The target is a UspA (universal stress protein) domain-containing protein from Pseudomonas, and the sequence shown may be one domain of it. The site spans an exposed β-strand and the helices beside it.

Target sequence: MQSLMLATDLSSAAEPALRRAAALARKYHCPWFILHVVEDETPQAGQQSAGHLERRMEMLARLAGRAPEIWIEHGDVVDQVMACARWAEVDLLVLGAGSLGGYLRDLPCEMLVVPHARNAKAA

Starting nanobody (VHH): QVQLQESGGGLVQPGGSLRLSCTASESVSDFGPMGWYRQISGKERELVARIKLKGDRTDYSDSVKGRFTITRDNTKNTVYLQMNSLKRGDTAVYYCNALASRNYIALNIWGQGTQVTVSS

This is the structural model for those sequences.
């Protein structure tokens, strides 16, 4: 495993995918990337997303044993996820179920889909 | 505030050469692309060339392979595009593009563009 990428919508429901990606980066002692695609093309939306992840950086680094590189892109989510994974040449793309729902074709690498967090209060 | 500073555009005869440079005002991602796209009048913006700092990857569009060479100076956050054997079809606005990195966060940024005109 040379590297892996997590594509996330930054929702709390996508937290299991983030924790799984961090655990895999720790297990393989490899660089890891967090990709977030902002469909709102305003520059402020990208900066707000960056700020959210920046505030979590110490926790992310502790989970994975190394800080991720965080990529903020604009445009179509599926197109950007595929393009970024191809460019970075990652061995594994990690996604949250329902976060990036739909079909991905011509995958550049192995893909892991992690189910969203369940609502524990429903019990 | 991260900015891309482009230089090297201009007017040149067919068969001539130009060298574009693009410098980021702050650090760029080691793993993200840095390079050029171009917009030929009446067409959508297209990739010309891009380079990865770490891992020695370069991508060229088929229309420029063998004529254009992208290189980088890692100490200056700078990439260069050597454009040889220029043709009238290379006339376009050339835009620098990079993933500018600050505190492990990389954002996609674009230059203002520089005009390259190939005319006899």

Residues are numbered sequentially along each chain, not by an antibody scheme. All structures and outcomes here are computed, and none is an experimental measurement.

Initially, the binder's CDR3 pairs its backbone with target I70 and I72 through Y104 and A106, while CDR1 and CDR2 gather around target W87. Each candidate is built on and compared with the baseline, the best design so far. Substitutions always refer to the binder.

N103→H + I105→Y ranks far worse. In the baseline's CDR3, N103 hydrogen-bonds to target E54, and I105 rests against target A50, E54 and I70. The candidate has no reliable pose, so crowding by the new rings is only a possible cause.

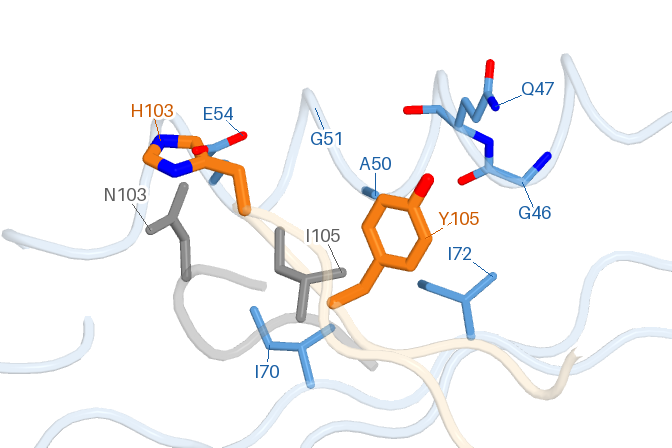
N103→H + I105→Y overlaid on the earlier pose near target A50, E54 and I70, with old side chains gray, new ones orange and target residues blue. In every panel, a dashed line is a polar contact in that particular model; the discussion ignores those that don't recur across predictions.

L99→G + N103→D also ranks far worse, with no dependable binding mode. Glycine removes the CDR3 side chain lying against target W71, and aspartate would bring a negative charge toward target E54. Either could be responsible.

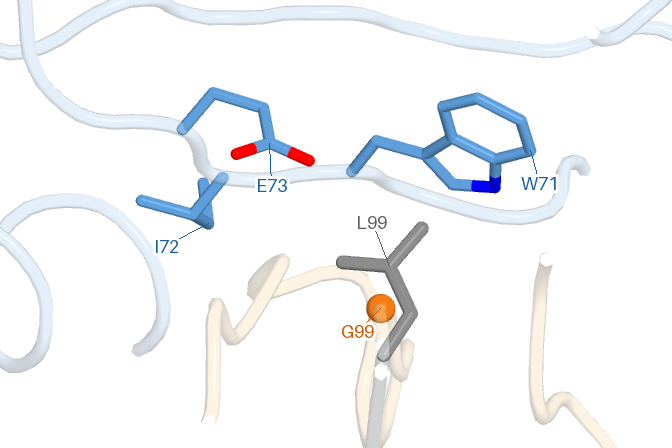
L99→G overlaid on the earlier pose, with target W71, I72 and E73.

With P33→F, the design ranks far worse. This CDR1 proline sits against target W87, and the candidate cannot be placed with confidence. Phenylalanine may be too large, or the loop may need proline's rigidity.

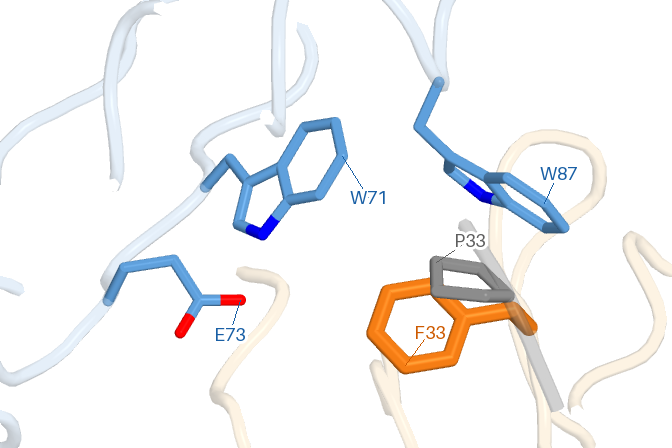
P33→F with target W71, E73 and W87.

R50→A ranks about the same and is not kept. Alanine at this CDR2 position still touches target W87, although binder R57 loses its hydrogen bond to the backbone of target R86. The long, charged side chain appears dispensable.

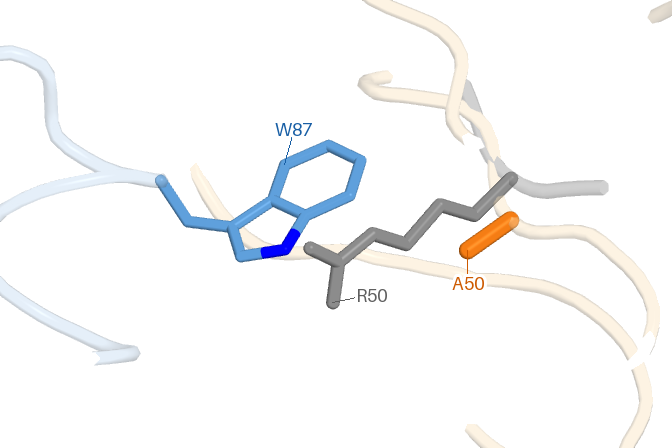
R50→A beside target W87.

L107→F ranks better and becomes the baseline. The CDR3 leucine lies against target I72, whereas phenylalanine only grazes it in this model, and binder N108 stops packing against target E73. These contacts do not explain the gain.

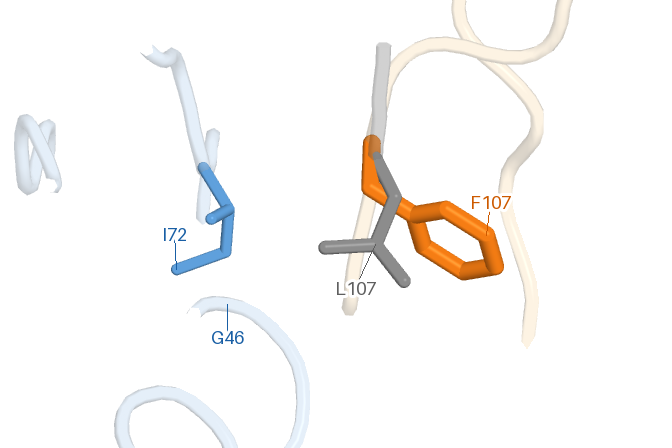
L107→F with target G46 and I72.

R50→A + R57→M ranks better, and both substitutions are carried forward. In CDR2, R57 forms a salt bridge with target E89 and a hydrogen bond to the backbone of target R86. Methionine gives these up and lies along target R86, W87 and E89. Binder A50 still touches target W87, while binder F31 loses its backbone hydrogen bond to that residue. Since R50→A alone was neutral earlier, the gain may come from methionine, whose uncharged chain could suit the tryptophan and the nearby positive charge of R86.

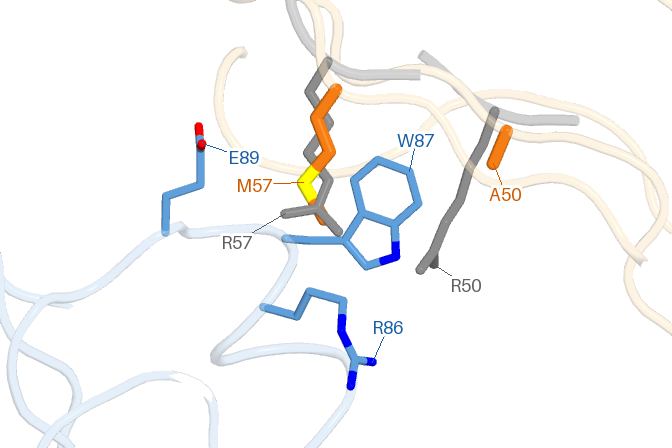
R50→A + R57→M with target R86, W87 and E89.

The pair S29→D + M57→F ranks far worse and yields no trustworthy pose. In CDR1, S29 hydrogen-bonds to target E69, which would be expected to repel aspartate. Phenylalanine also replaces the flexible chain beside target W87, so the effects cannot be separated.

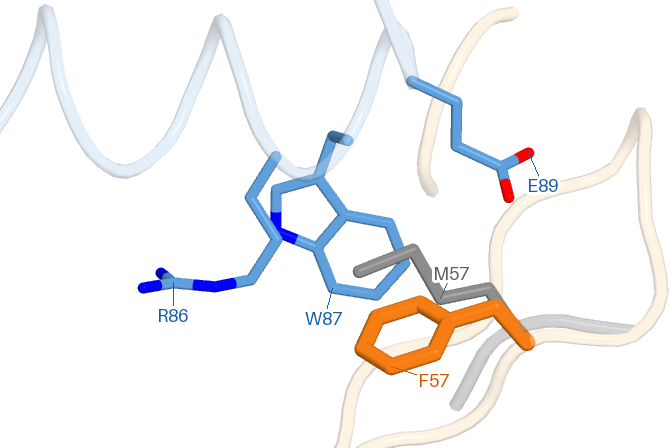
M57→F overlaid on the earlier pose, with target R86, W87 and E89.

M57→F + Y104→F ranks worse. Binder F57 keeps contact with target R86 and W87 but loses E89. In CDR3, F104 retains the backbone bond to target I70 and the contact with target A67, and adds one with target M57. A poorer fit of the rigid ring at binder position 57 is plausible, but the missing tyrosine hydroxyl may also matter.

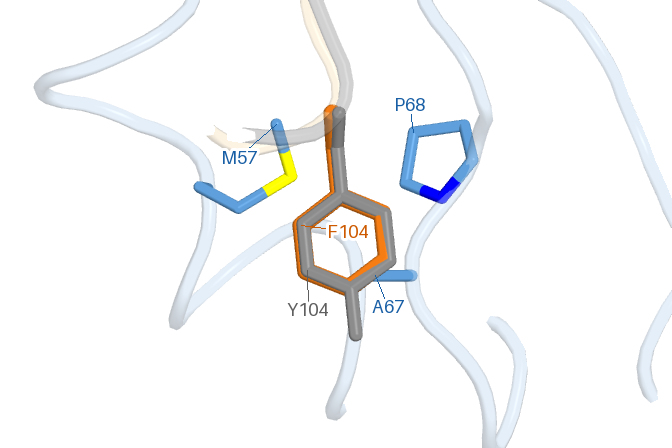
Y104→F with target M57, A67 and P68.

F31→N + F107→W ranks better and is adopted as the baseline. In CDR1, asparagine preserves the contact with target F33 and adds a hydrogen bond to target E69. W107 only brushes target I72, whereas F107 rests on target A50 and I72 in the baseline model. Binder Y104 also gains contact with target M57. An amide donor suits a glutamate and may explain the gain, but neither substitution is tested alone.

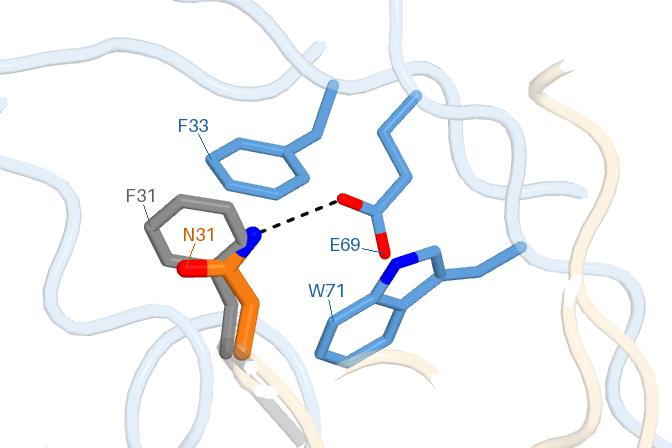
F31→N with target F33, E69 and W71.

G32→I + M57→L ranks far worse. The CDR1 glycine scarcely reaches target W71, while isoleucine presses against target W71 and C84. Leucine keeps target W87 and E89 but loses R86. Binder N108 gains a backbone bond to target I72, yet binder Y104 parts from target M57 and A67. The added bulk may be displacing the loops, though its share of the loss is uncertain.

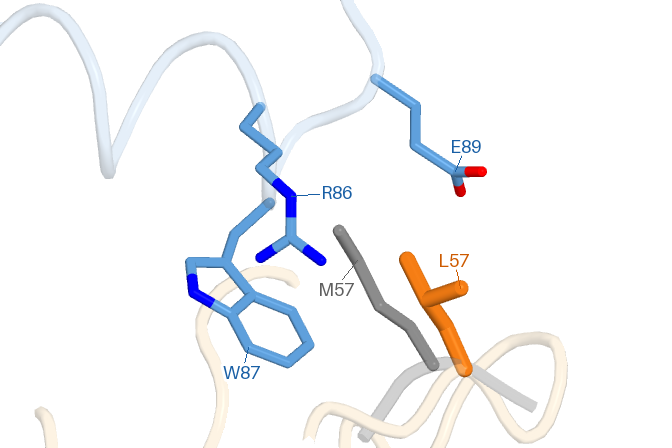
M57→L with target R86, W87 and E89.

On its own, L99→I ranks far worse. Leucine lies against target W71, but isoleucine loses this contact and only skims target E73. The two are equally large and similarly hydrophobic, so shape probably matters: isoleucine branches nearer the backbone and may not reach the indole ring.

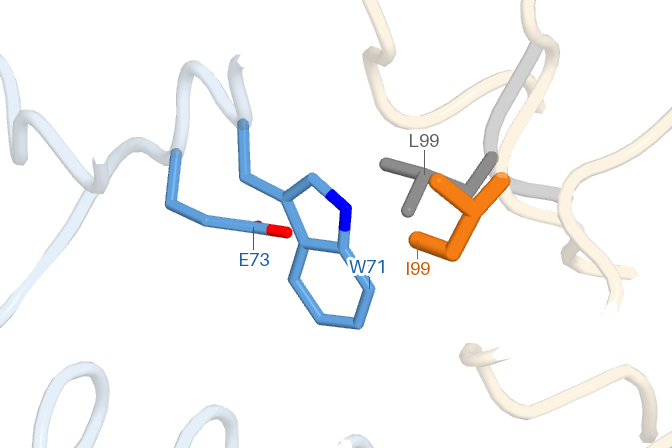
L99→I with target W71 and E73.

I105→H likewise ranks far worse. Histidine keeps isoleucine's contacts with target E54 and I70 and adds target A50, so lost contacts are not the explanation. A polar ring may be a poor match for this largely nonpolar groove between helix and strand.

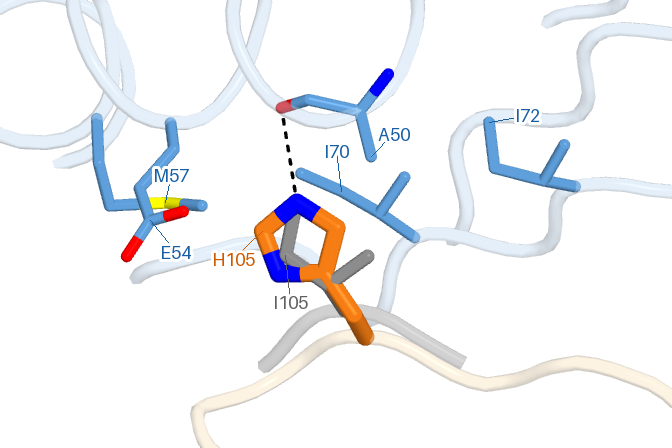
I105→H with target A50, E54, M57, I70 and I72.

For P33→A + L99→D, the design ranks far worse, and its placement is unreliable. Alanine removes the proline ring from target W87, while aspartate would put a charge against target W71, near the acidic E73. Both are plausible causes.

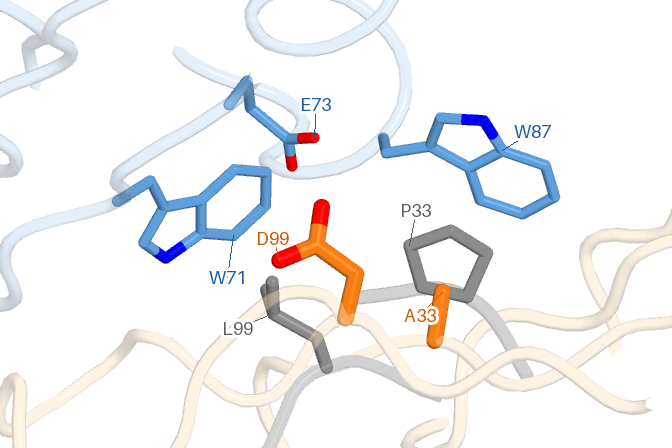
P33→A + L99→D overlaid on the earlier pose, with target W71, E73 and W87.

S29→Y leaves the ranking essentially unchanged, and the baseline stays. Tyrosine preserves serine's hydrogen bond to target E69, adds one to target W71 and rests against both. The position evidently has room for a ring, but the extra contacts bring no predicted benefit.

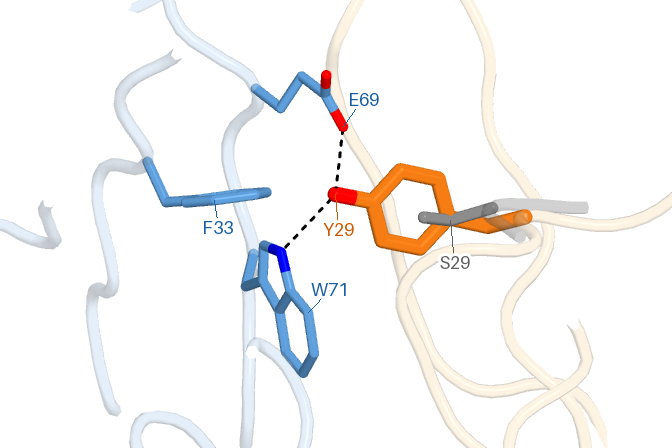
S29→Y with target F33, E69 and W71.

S29→G + Y104→N ranks far worse, without a credible pose. Glycine removes the hydroxyl that bonds to target E69, and asparagine removes the ring covering target M57 and A67. The loss cannot be assigned to either alone.

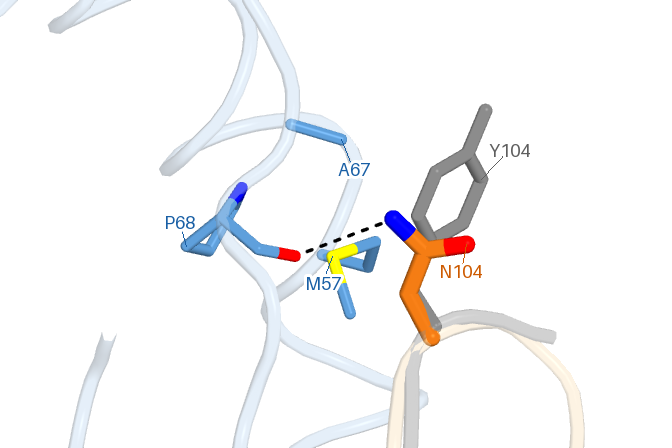
Y104→N overlaid on the earlier pose, with target M57, A67 and P68.

P33→T ranks far worse, and again no pose is well supported. Threonine is close to proline in size, so bulk alone is an unlikely cause. Together with the phenylalanine and alanine candidates, this suggests that proline's ring both shapes CDR1 and fits against target W87.

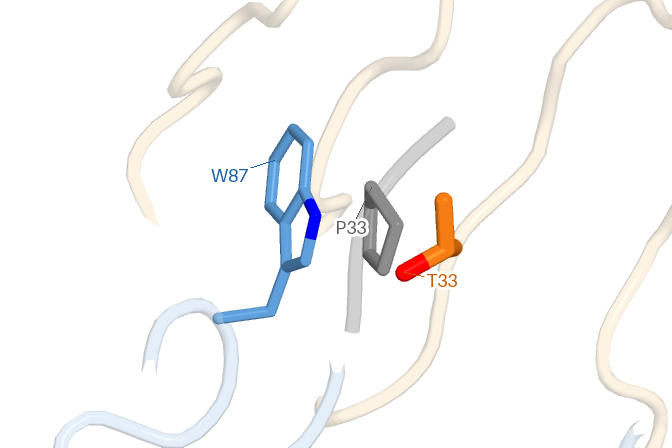
P33→T beside target W87.

N31→F + M57→L ranks far worse. The binder shifts: F31 meets target P31 in place of target F33 and E69, and L57 leaves the target W87 patch, just brushing target Q2. Binder K52 loses its contacts with target W87 and its salt bridge to target E89, bonding instead to the backbone of target A88. Binder P33 also meets A88, and binder D59 approaches the like-charged target E89. Earlier baselines accommodate F31, which casts suspicion on leucine or on the combination.

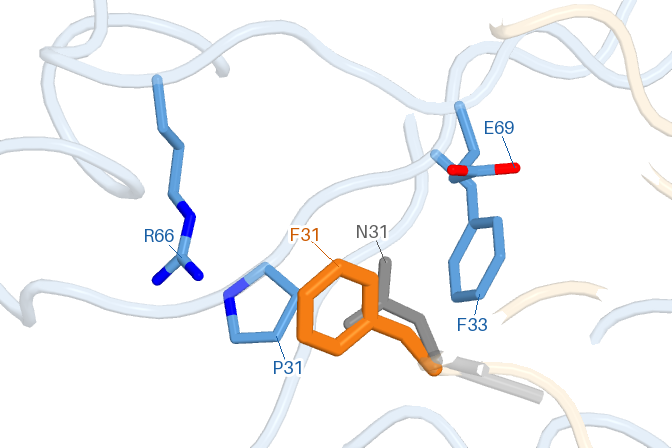
N31→F with target P31, F33, R66 and E69, the old binder overlaid on the new pose.

The best design overall carries F31→N + R50→A + R57→M + L107→W. It ranks far better than the starting nanobody, and its interface is predicted with confidence.

Final sequence: QVQLQESGGGLVQPGGSLRLSCTASESVSDNGPMGWYRQISGKERELVAAIKLKGDMTDYSDSVKGRFTITRDNTKNTVYLQMNSLKRGDTAVYYCNALASRNYIAWNIWGQGTQVTVSS

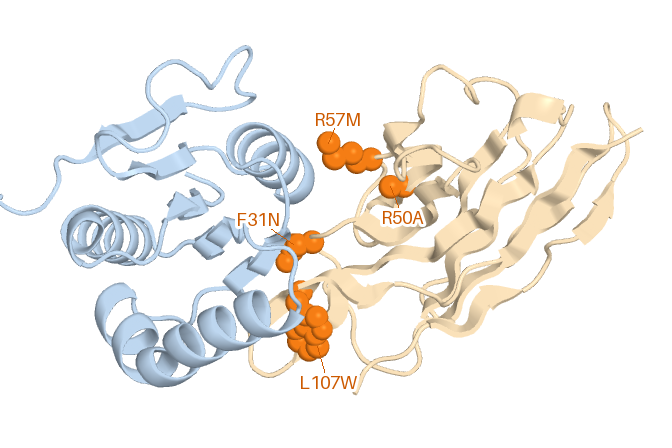
The final complex, with the target pale blue, the binder pale orange and side chains that differ from the start as orange spheres.

The predictions favor a binder that pairs its CDR3 backbone with target I70 and I72 and covers both target tryptophans. Target W71 is best met by leucine at binder position 99. Target W87 is best met by proline at 33 and flexible methionine at 57, with alanine sufficient at 50. Isoleucine at 105 suits the groove by target E54 and I70, and tyrosine at 104 covers target M57 and A67. An aromatic residue is favored at 107, for reasons the contacts leave unclear.

Around this core, the favored design offers polar partners: binder S29 and N31 for target E69, binder N108 for target E73, binder K52 for target E89 and binder D59 for target R86. Several of these are never varied, so their importance is inferred from the modelled structure.

The predictions argue most directly against replacing binder P33, placing isoleucine at 99 or placing histidine at 105. Less certainly, because they appear only in combinations, they disfavor acidic residues facing the target's glutamates, bulk at binder position 32, and leucine or phenylalanine at 57. Added contacts alone do not reliably improve predicted binding.